# Antibody design against a fructose-subfamily PTS IIA component

This site asks a binder to cover nonpolar side chains while finding partners for the backbone groups, polar residues and charges that lie among them. It belongs to the PTS system fructose subfamily IIA component from Chloroflexota, and the sequence used may represent only one domain. All structures and binding effects described here are computed rather than measured, and the predictions may be mistaken.

Target sequence: MIGIVLVSHGALAEGLKNAAEMIIGPQERLIAIGMPPQADLATLRHEIEAALLQVGDQEGALVLVDILGGSPANIGLHLAKSGTEVICGTNLPMLLEMLTQRENSTLQELASLAVQTAREGVIRLSGQPADEDE

Starting antibody Fv: VH: EVQLVQSGAEVKKPGSSVKVSCKASGGSFRNYPISWVRQAPGQGLEWMGVILPSLGLTNYAQKFQGRVTITADESTSTAYMELSSLRSEDTAVYYCARGLGMILEDGFDYWGQGTLVTVSS VL: NFMLTQPHSVSESPGKTVTISCTRSSGKIRYTAVQWYQQRPGSAPTTVIYENDFLASGVPDRFSGSIDSSSNSASLTISGLKTEDEADYYCQSGDKSLGVLVFGGGTKLTVL

H: and L: mark the binder's heavy and light chains, and residues without a prefix belong to the target. Numbering runs sequentially along each chain.

In the starting model, CDR-H3 lies along the target loop from I67 to G70, with H:Y32 of CDR-H1 against L68. CDR-L1 meets the stretch from Q38 to L41, while CDR-L2 faces the helical surface formed by R45, S71, N74, I75 and H78. Each candidate is made from, and compared with, the best design so far, called the working design.

## CDR-L1 and the heavy-chain loops

With H:P33A + L:T32V, the modelled interaction gets stronger. Neither proline nor alanine at H:33, in CDR-H1, makes a lasting contact with the target, and valine at L:32, in CDR-L1, only grazes L41, as threonine does. The contacts do not explain the gain. Both edits enter the working design.

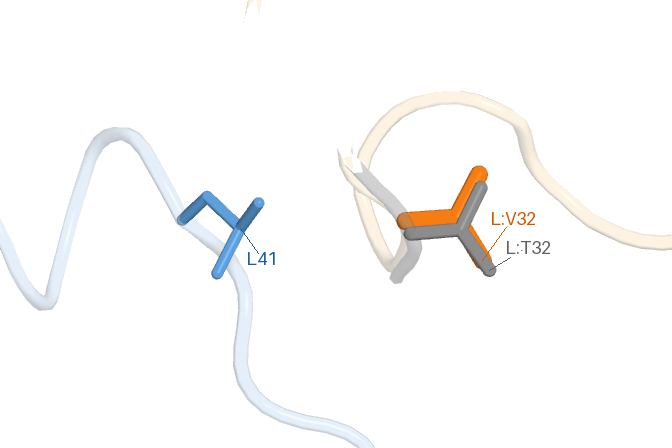
L:T32V beside target L41, with the old side chain in gray, the new one in orange and the target in blue. Dashes in these pictures mark polar contacts in a single prediction; the text counts only contacts that most of the models share.

The candidate H:I34T + H:M102E + H:I103F + L:K96R is strongly disfavored by the calculation and is dropped. Its CDR-H3 contacts look unchanged: H:E102 keeps the contact with I67 and the backbone hydrogen bond to L68, and H:F103 still covers H9, I67, G69 and G70. L:R96 in CDR-L3 even adds a hydrogen bond to the P37 backbone, while H:34 stays off the target. One plausible cost is placing a carboxylate against nonpolar I67, though no edit is isolated.

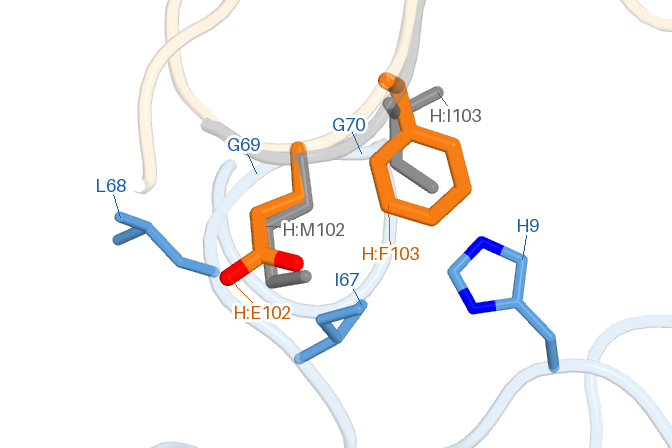
H:I103F + H:M102E with target H9, I67, L68, G69 and G70.

L:R30K + L:V32T leaves the ranking about level, so the working design stands. Lysine preserves arginine's positive charge, its salt bridge to D40 and its backbone hydrogen bond with L41. Threonine again just brushes L41. That this reversal costs nothing evident suggests that valine is not the main source of the earlier gain.

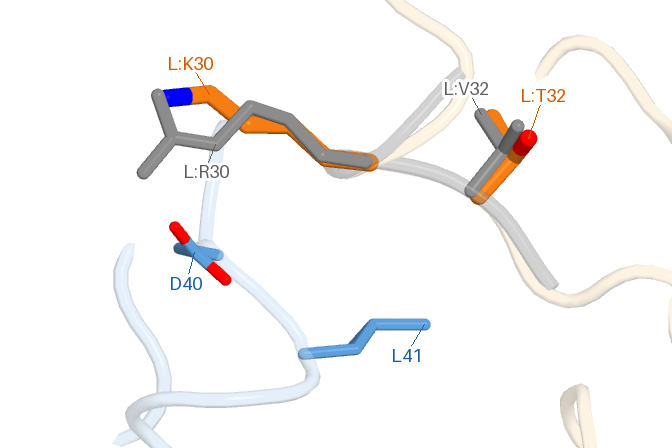
L:R30K + L:V32T next to target D40 and L41.

H:L100F + L:R30K is predicted to be tolerated, without a clear benefit, and is not adopted. In CDR-H3, leucine's glancing contacts with L68, G69 and N74 give way to a phenyl ring resting on N74, and L:E51 gains contact with I75. Lysine holds the same links to D40 and L41. Added packing alone does not appear to be enough here.

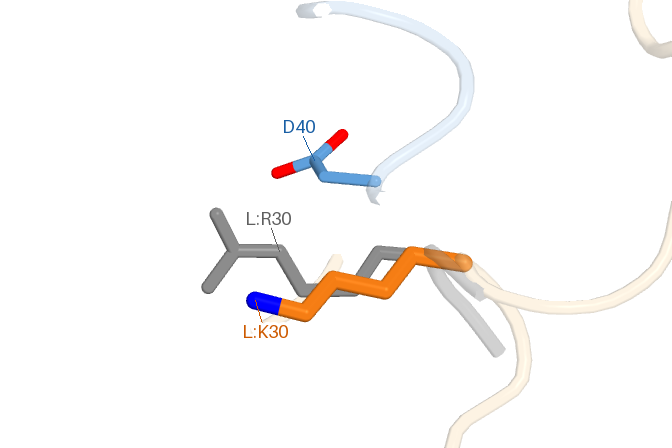
L:R30K and target D40.

## CDR-L2, CDR-H3 and the surface from I67 to H78

The pair H:L100F + L:E51I ranks lower and is set aside. Isoleucine in CDR-L2 lies against N74 but cannot make glutamate's hydrogen bonds to S71 and N74. H:F100 only skims the target this time, H:I103 loses I67, and H:D106 loses its hydrogen bond to the G70 backbone. The likely problem is that this combination gives up polar contacts with no compensation from CDR-H3.

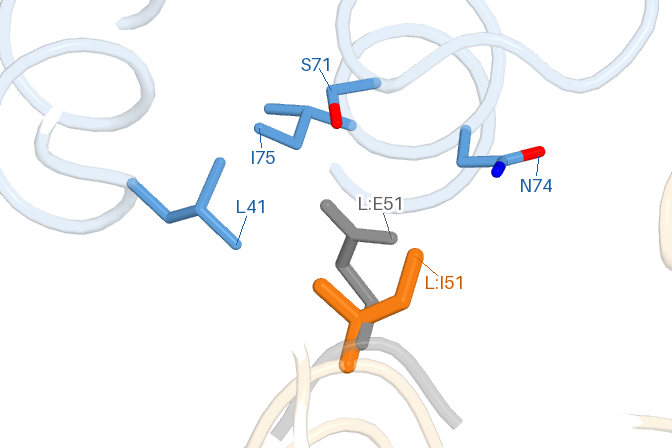
L:E51I among target L41, S71, N74 and I75.

For H:I103P + L:Y31D + L:F54H, the modelled interaction gets much weaker, and the edits are discarded. The antibody cannot be placed reliably, so only the old contacts can be read. H:I103 covers H9, I67, G69 and G70, L:Y31 lies across Q38 to D40, and L:F54 meets R45, I75 and H78. Proline may distort CDR-H3, aspartate may repel D40, and histidine offers a smaller, more polar ring.

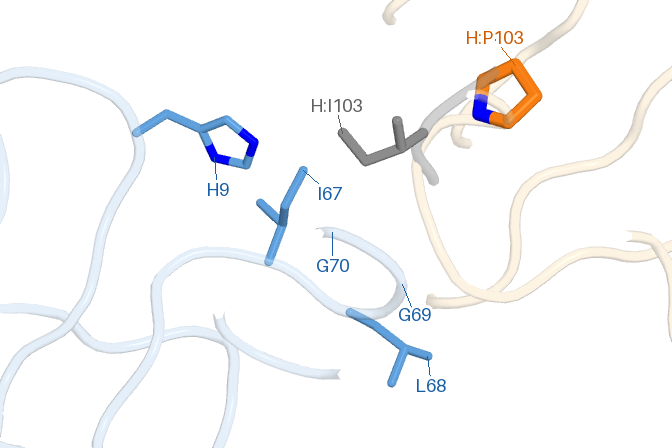
H:I103P with target H9 and the loop from I67 to G70.

H:N31F + H:Y32P + H:D106G is computed to be unfavorable and goes no further. Both edited CDR-H1 positions lose touch with L68, and glycine at H:106 cannot supply the side-chain hydrogen bond to G70. CDR-H3 finds other partners: H:I103 forms a backbone hydrogen bond with L68, and H:E105 both touches and hydrogen-bonds to H9. These apparently fail to offset the losses, which include the tyrosine ring covering L68.

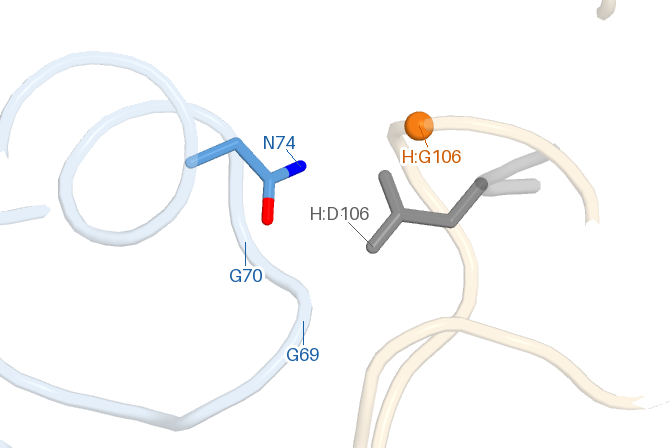
H:D106G near target G69, G70 and N74.

Combining H:M102L + L:E51W + L:F54Y gives a candidate that ranks far below the working design. Leucine still reaches I67, but the backbone hydrogen bond to L68 disappears. Tryptophan rests on N74 without glutamate's hydrogen bonds, and tyrosine keeps R45 and H78 while losing I75. The bulky indole may shift how both loops sit, although the three edits cannot be separated.

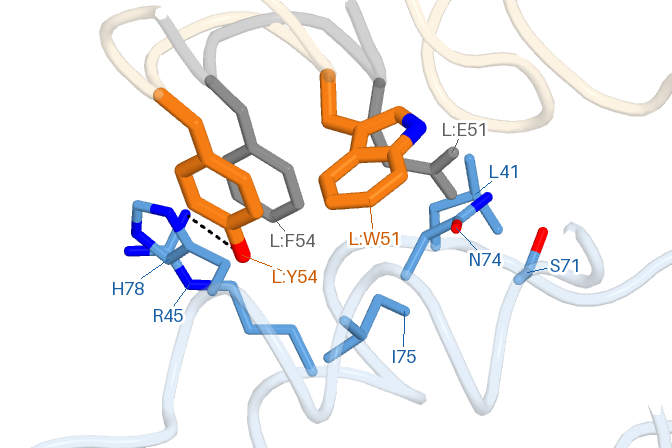
L:E51W + L:F54Y facing target L41, R45, S71, N74, I75 and H78.

H:Y32R + L:Y31T + L:A33M + L:E51K is predicted to be severely damaging and is rejected. No dependable binding geometry emerges. The edits remove the aromatic rings that meet L68 and Q38 to D40, enlarge a small residue near L41, and reverse the charge facing S71 and N74. Lost packing, crowding and the loss of a hydrogen-bond acceptor could each contribute.

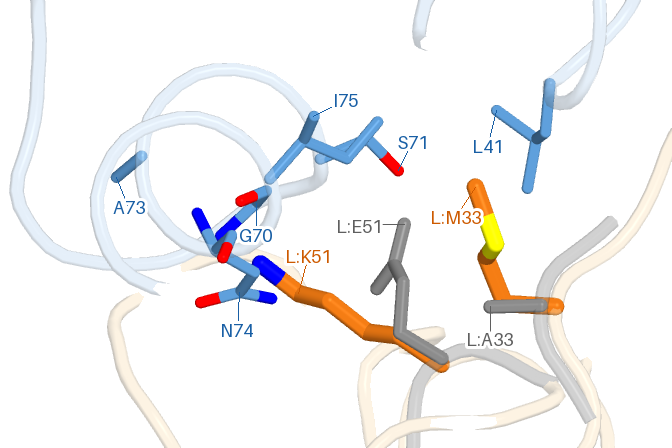
L:E51K + L:A33M laid onto the working design's pose, with target L41, G70, S71, A73, N74 and I75.

## The D40 edge, the helical face and the heavy-chain loops

The calculation is essentially indifferent to H:S54A + L:R30K, and the working design is unchanged. H:54, in CDR-H2, has no persistent target contact as either residue. Lysine keeps the D40 salt bridge and the L41 backbone bond and now also leans on D40, while L:E51 picks up I75. Arginine and lysine again look interchangeable beside this acidic residue.

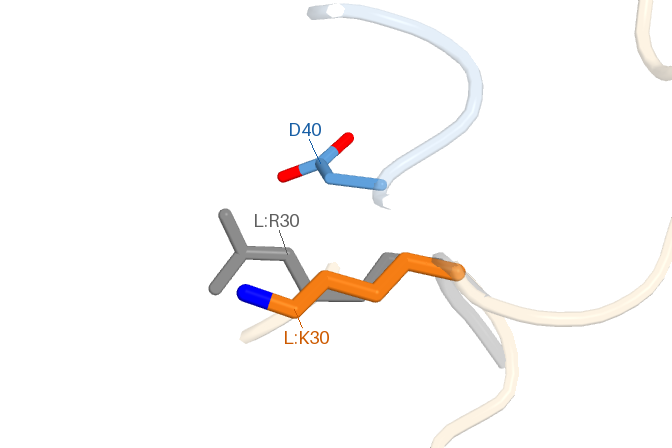
L:R30K alongside target D40.

With H:G101V + H:D106H + L:F54S, the candidate ranks much lower and is abandoned. Its placement on the target is too uncertain to assign contacts. H:G101 sits close to L68 and G69, where a branched side chain may not fit. Histidine replaces the aspartate that bonds to the G70 backbone, and serine is probably too small to stand in for the ring spanning R45, I75 and H78.

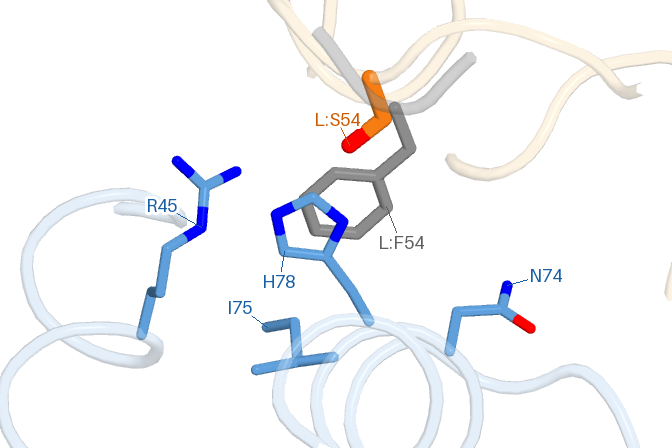
L:F54S opposite target R45, N74, I75 and H78.

H:Y32F + H:G101A + L:R30H + L:F54V is computed to be highly unfavorable, so none of it carries forward. Again the model settles on no trustworthy complex. Histidine, mostly neutral, is a poor substitute in the D40 salt bridge, and valine offers less surface to the helices. Even alanine could restrict the backbone at H:101, whereas H:F32 at least retains a ring for L68. The individual costs remain unknown.

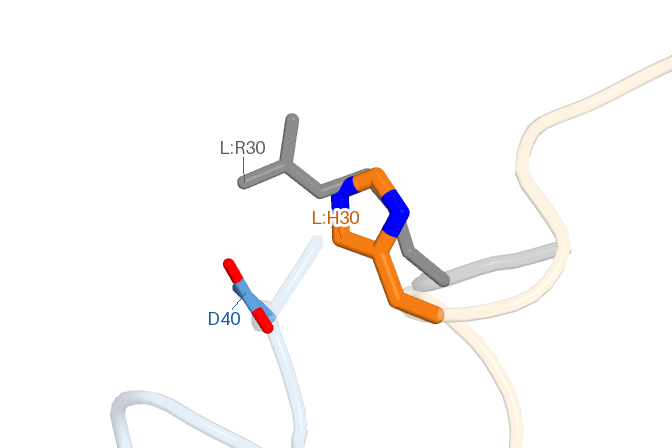
L:R30H beside target D40.

## The S71 to I75 patch and its neighbors

H:M102Q + L:R30K + L:E51I is favored by the calculation and becomes the working design. Glutamine preserves the I67 contact and the L68 backbone bond. L:K30 now only brushes A39, D40 and L41, while L:I51 lies against both N74 and I75. In CDR-H3, H:L100 settles on N74, H:E105 touches and hydrogen-bonds to H9, and H:D106 trades the G70 backbone for hydrogen bonds to S71 and N74.

The heavy chain thus seems to take over the polar role of L:E51, leaving isoleucine to cover nonpolar I75. Since L:E51I ranks lower when paired with H:L100F, its value appears to depend on the surrounding residues.

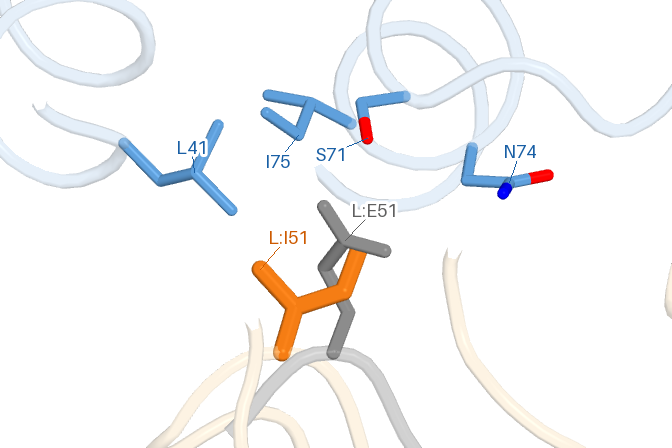
L:E51I with target L41, S71, N74 and I75.

After H:L100I + H:G101A + H:D106E, the modelled interaction is far weaker, and the working design stays. There is no reliable pose to inspect. Each edit is chemically modest, but together they move a branch point beside N74, add a methyl near L68 and G69, and lengthen the acid that bonds to S71 and N74. This part of CDR-H3 probably depends on precise geometry.

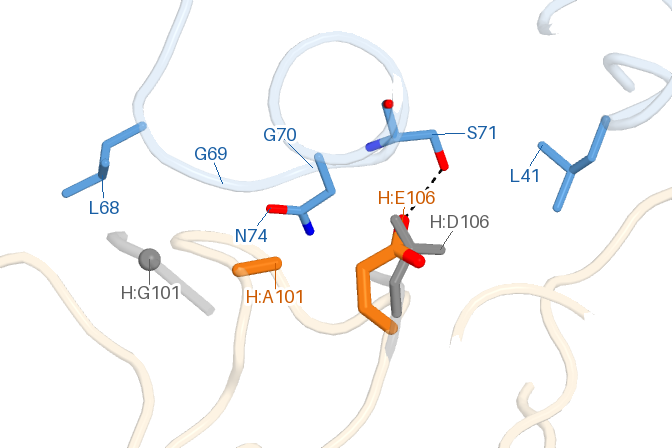
H:D106E + H:G101A near target L41, L68, G69, G70, S71 and N74.

L:D53S + L:F54Y ranks about even with the working design and is not retained. Serine gives up the salt bridge to R45, tyrosine keeps the ring's contacts with R45, I75 and H78, and L:Y31 gains contact with A39. The salt bridge therefore looks dispensable in this setting. Tyrosine at L:54 also seems unlikely to be the sole cause of the earlier drop alongside L:E51W.

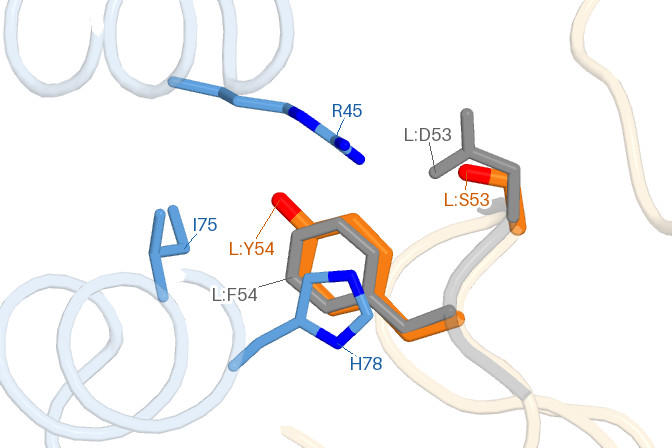
L:F54Y + L:D53S against target R45, I75 and H78.

## H9, I67 and the surrounding rim

The calculation heavily disfavors H:E105N + L:Y31N + L:A33M + L:L55N, which is left behind. Its binding arrangement is unresolved. In the working design, H:E105 hydrogen-bonds to H9 and to both the side chain and backbone of S71, a network that shorter, neutral asparagine may not reproduce. The candidate also removes the ring on Q38 and D40, adds bulk near L41, and makes a marginal neighbor of H78 polar.

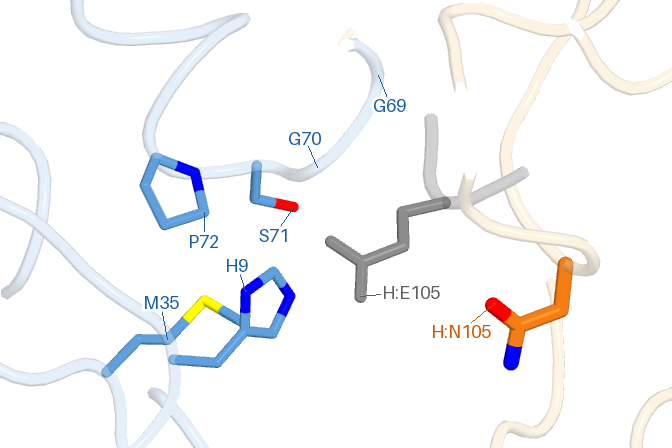
H:E105N laid onto the working design's pose, with target H9, M35, G69, G70, S71 and P72.

H:S28N + H:S54A + H:Q102V + L:V32T is predicted to be advantageous, and all four edits are kept. H:28 in CDR-H1 and H:54 in CDR-H2 make no sustained target contact before or after, and L:32 still only grazes L41. H:V102 retains the I67 contact and the L68 backbone bond. A compact, nonpolar side chain that favors an extended backbone could suit this spot better than glutamine, but the unchanged contacts cannot assign the credit.

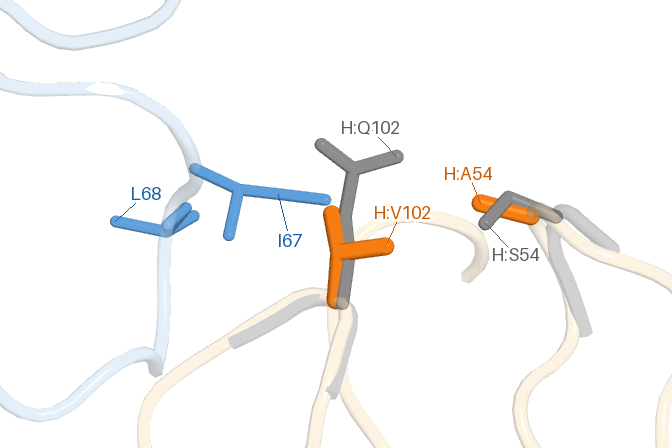
H:Q102V + H:S54A, shown with target I67 and L68.

## The whole interface

This working design is the best overall and ranks far above the start, with a confidently predicted interface. Its net edits are H:S28N + H:P33A + H:S54A + H:M102V + L:R30K + L:E51I, since L:32 has returned to threonine.

Final design: VH: EVQLVQSGAEVKKPGSSVKVSCKASGGNFRNYAISWVRQAPGQGLEWMGVILPALGLTNYAQKFQGRVTITADESTSTAYMELSSLRSEDTAVYYCARGLGVILEDGFDYWGQGTLVTVSS VL: NFMLTQPHSVSESPGKTVTISCTRSSGKIKYTAVQWYQQRPGSAPTTVIYINDFLASGVPDRFSGSIDSSSNSASLTISGLKTEDEADYYCQSGDKSLGVLVFGGGTKLTVL

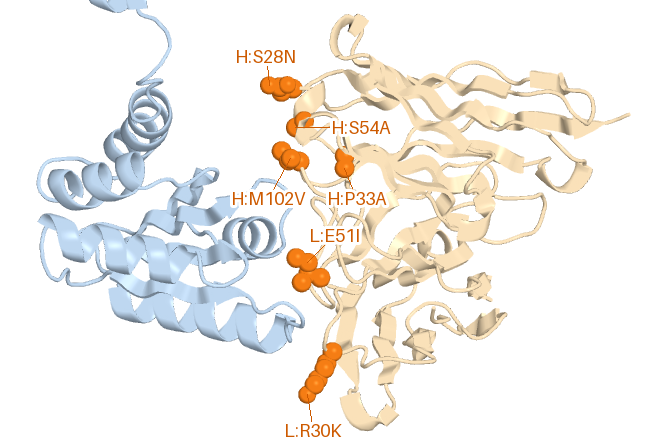
The final complex, with the target in pale blue, the binder in pale orange and side chains that differ from the start as orange spheres.

## What this target wants from a binder

The predictions favor a CDR-H3 that follows the I67 to G70 loop closely. H:V102 and H:I103 put nonpolar side chains on I67 while their backbones hydrogen-bond to L68, which H:Y32 covers with its ring. The acids H:E105 and H:D106 provide polar partners for H9, S71 and N74, and H:L100 rests on N74. Glycine is the safest choice at H:101: every candidate replacing it ranks far lower, though always with other edits present.

On the light chain, the favored pattern is phenylalanine or tyrosine at L:54 across R45, I75 and H78, tyrosine at L:31 over Q38 and D40, and lysine or arginine at L:30 near D40. Isoleucine suits L:51 in the models where CDR-H3 satisfies S71 and N74. Framework residue L:Y50 adds a hydrogen bond to H78, while the salt bridge from L:D53 to R45 appears optional.

The calculations disfavor combinations that put an acid against I67, proline at H:32 or H:103, tryptophan or lysine at L:51, or methionine at L:33, as well as those that strip the rings from L:31 or L:54. These warnings all come from grouped edits, so they mark risks rather than proven individual causes. Overall, the predictions favor compact nonpolar side chains at I67 and I75, aromatic cover on the flanks, and an intact hydrogen-bond network through CDR-H3.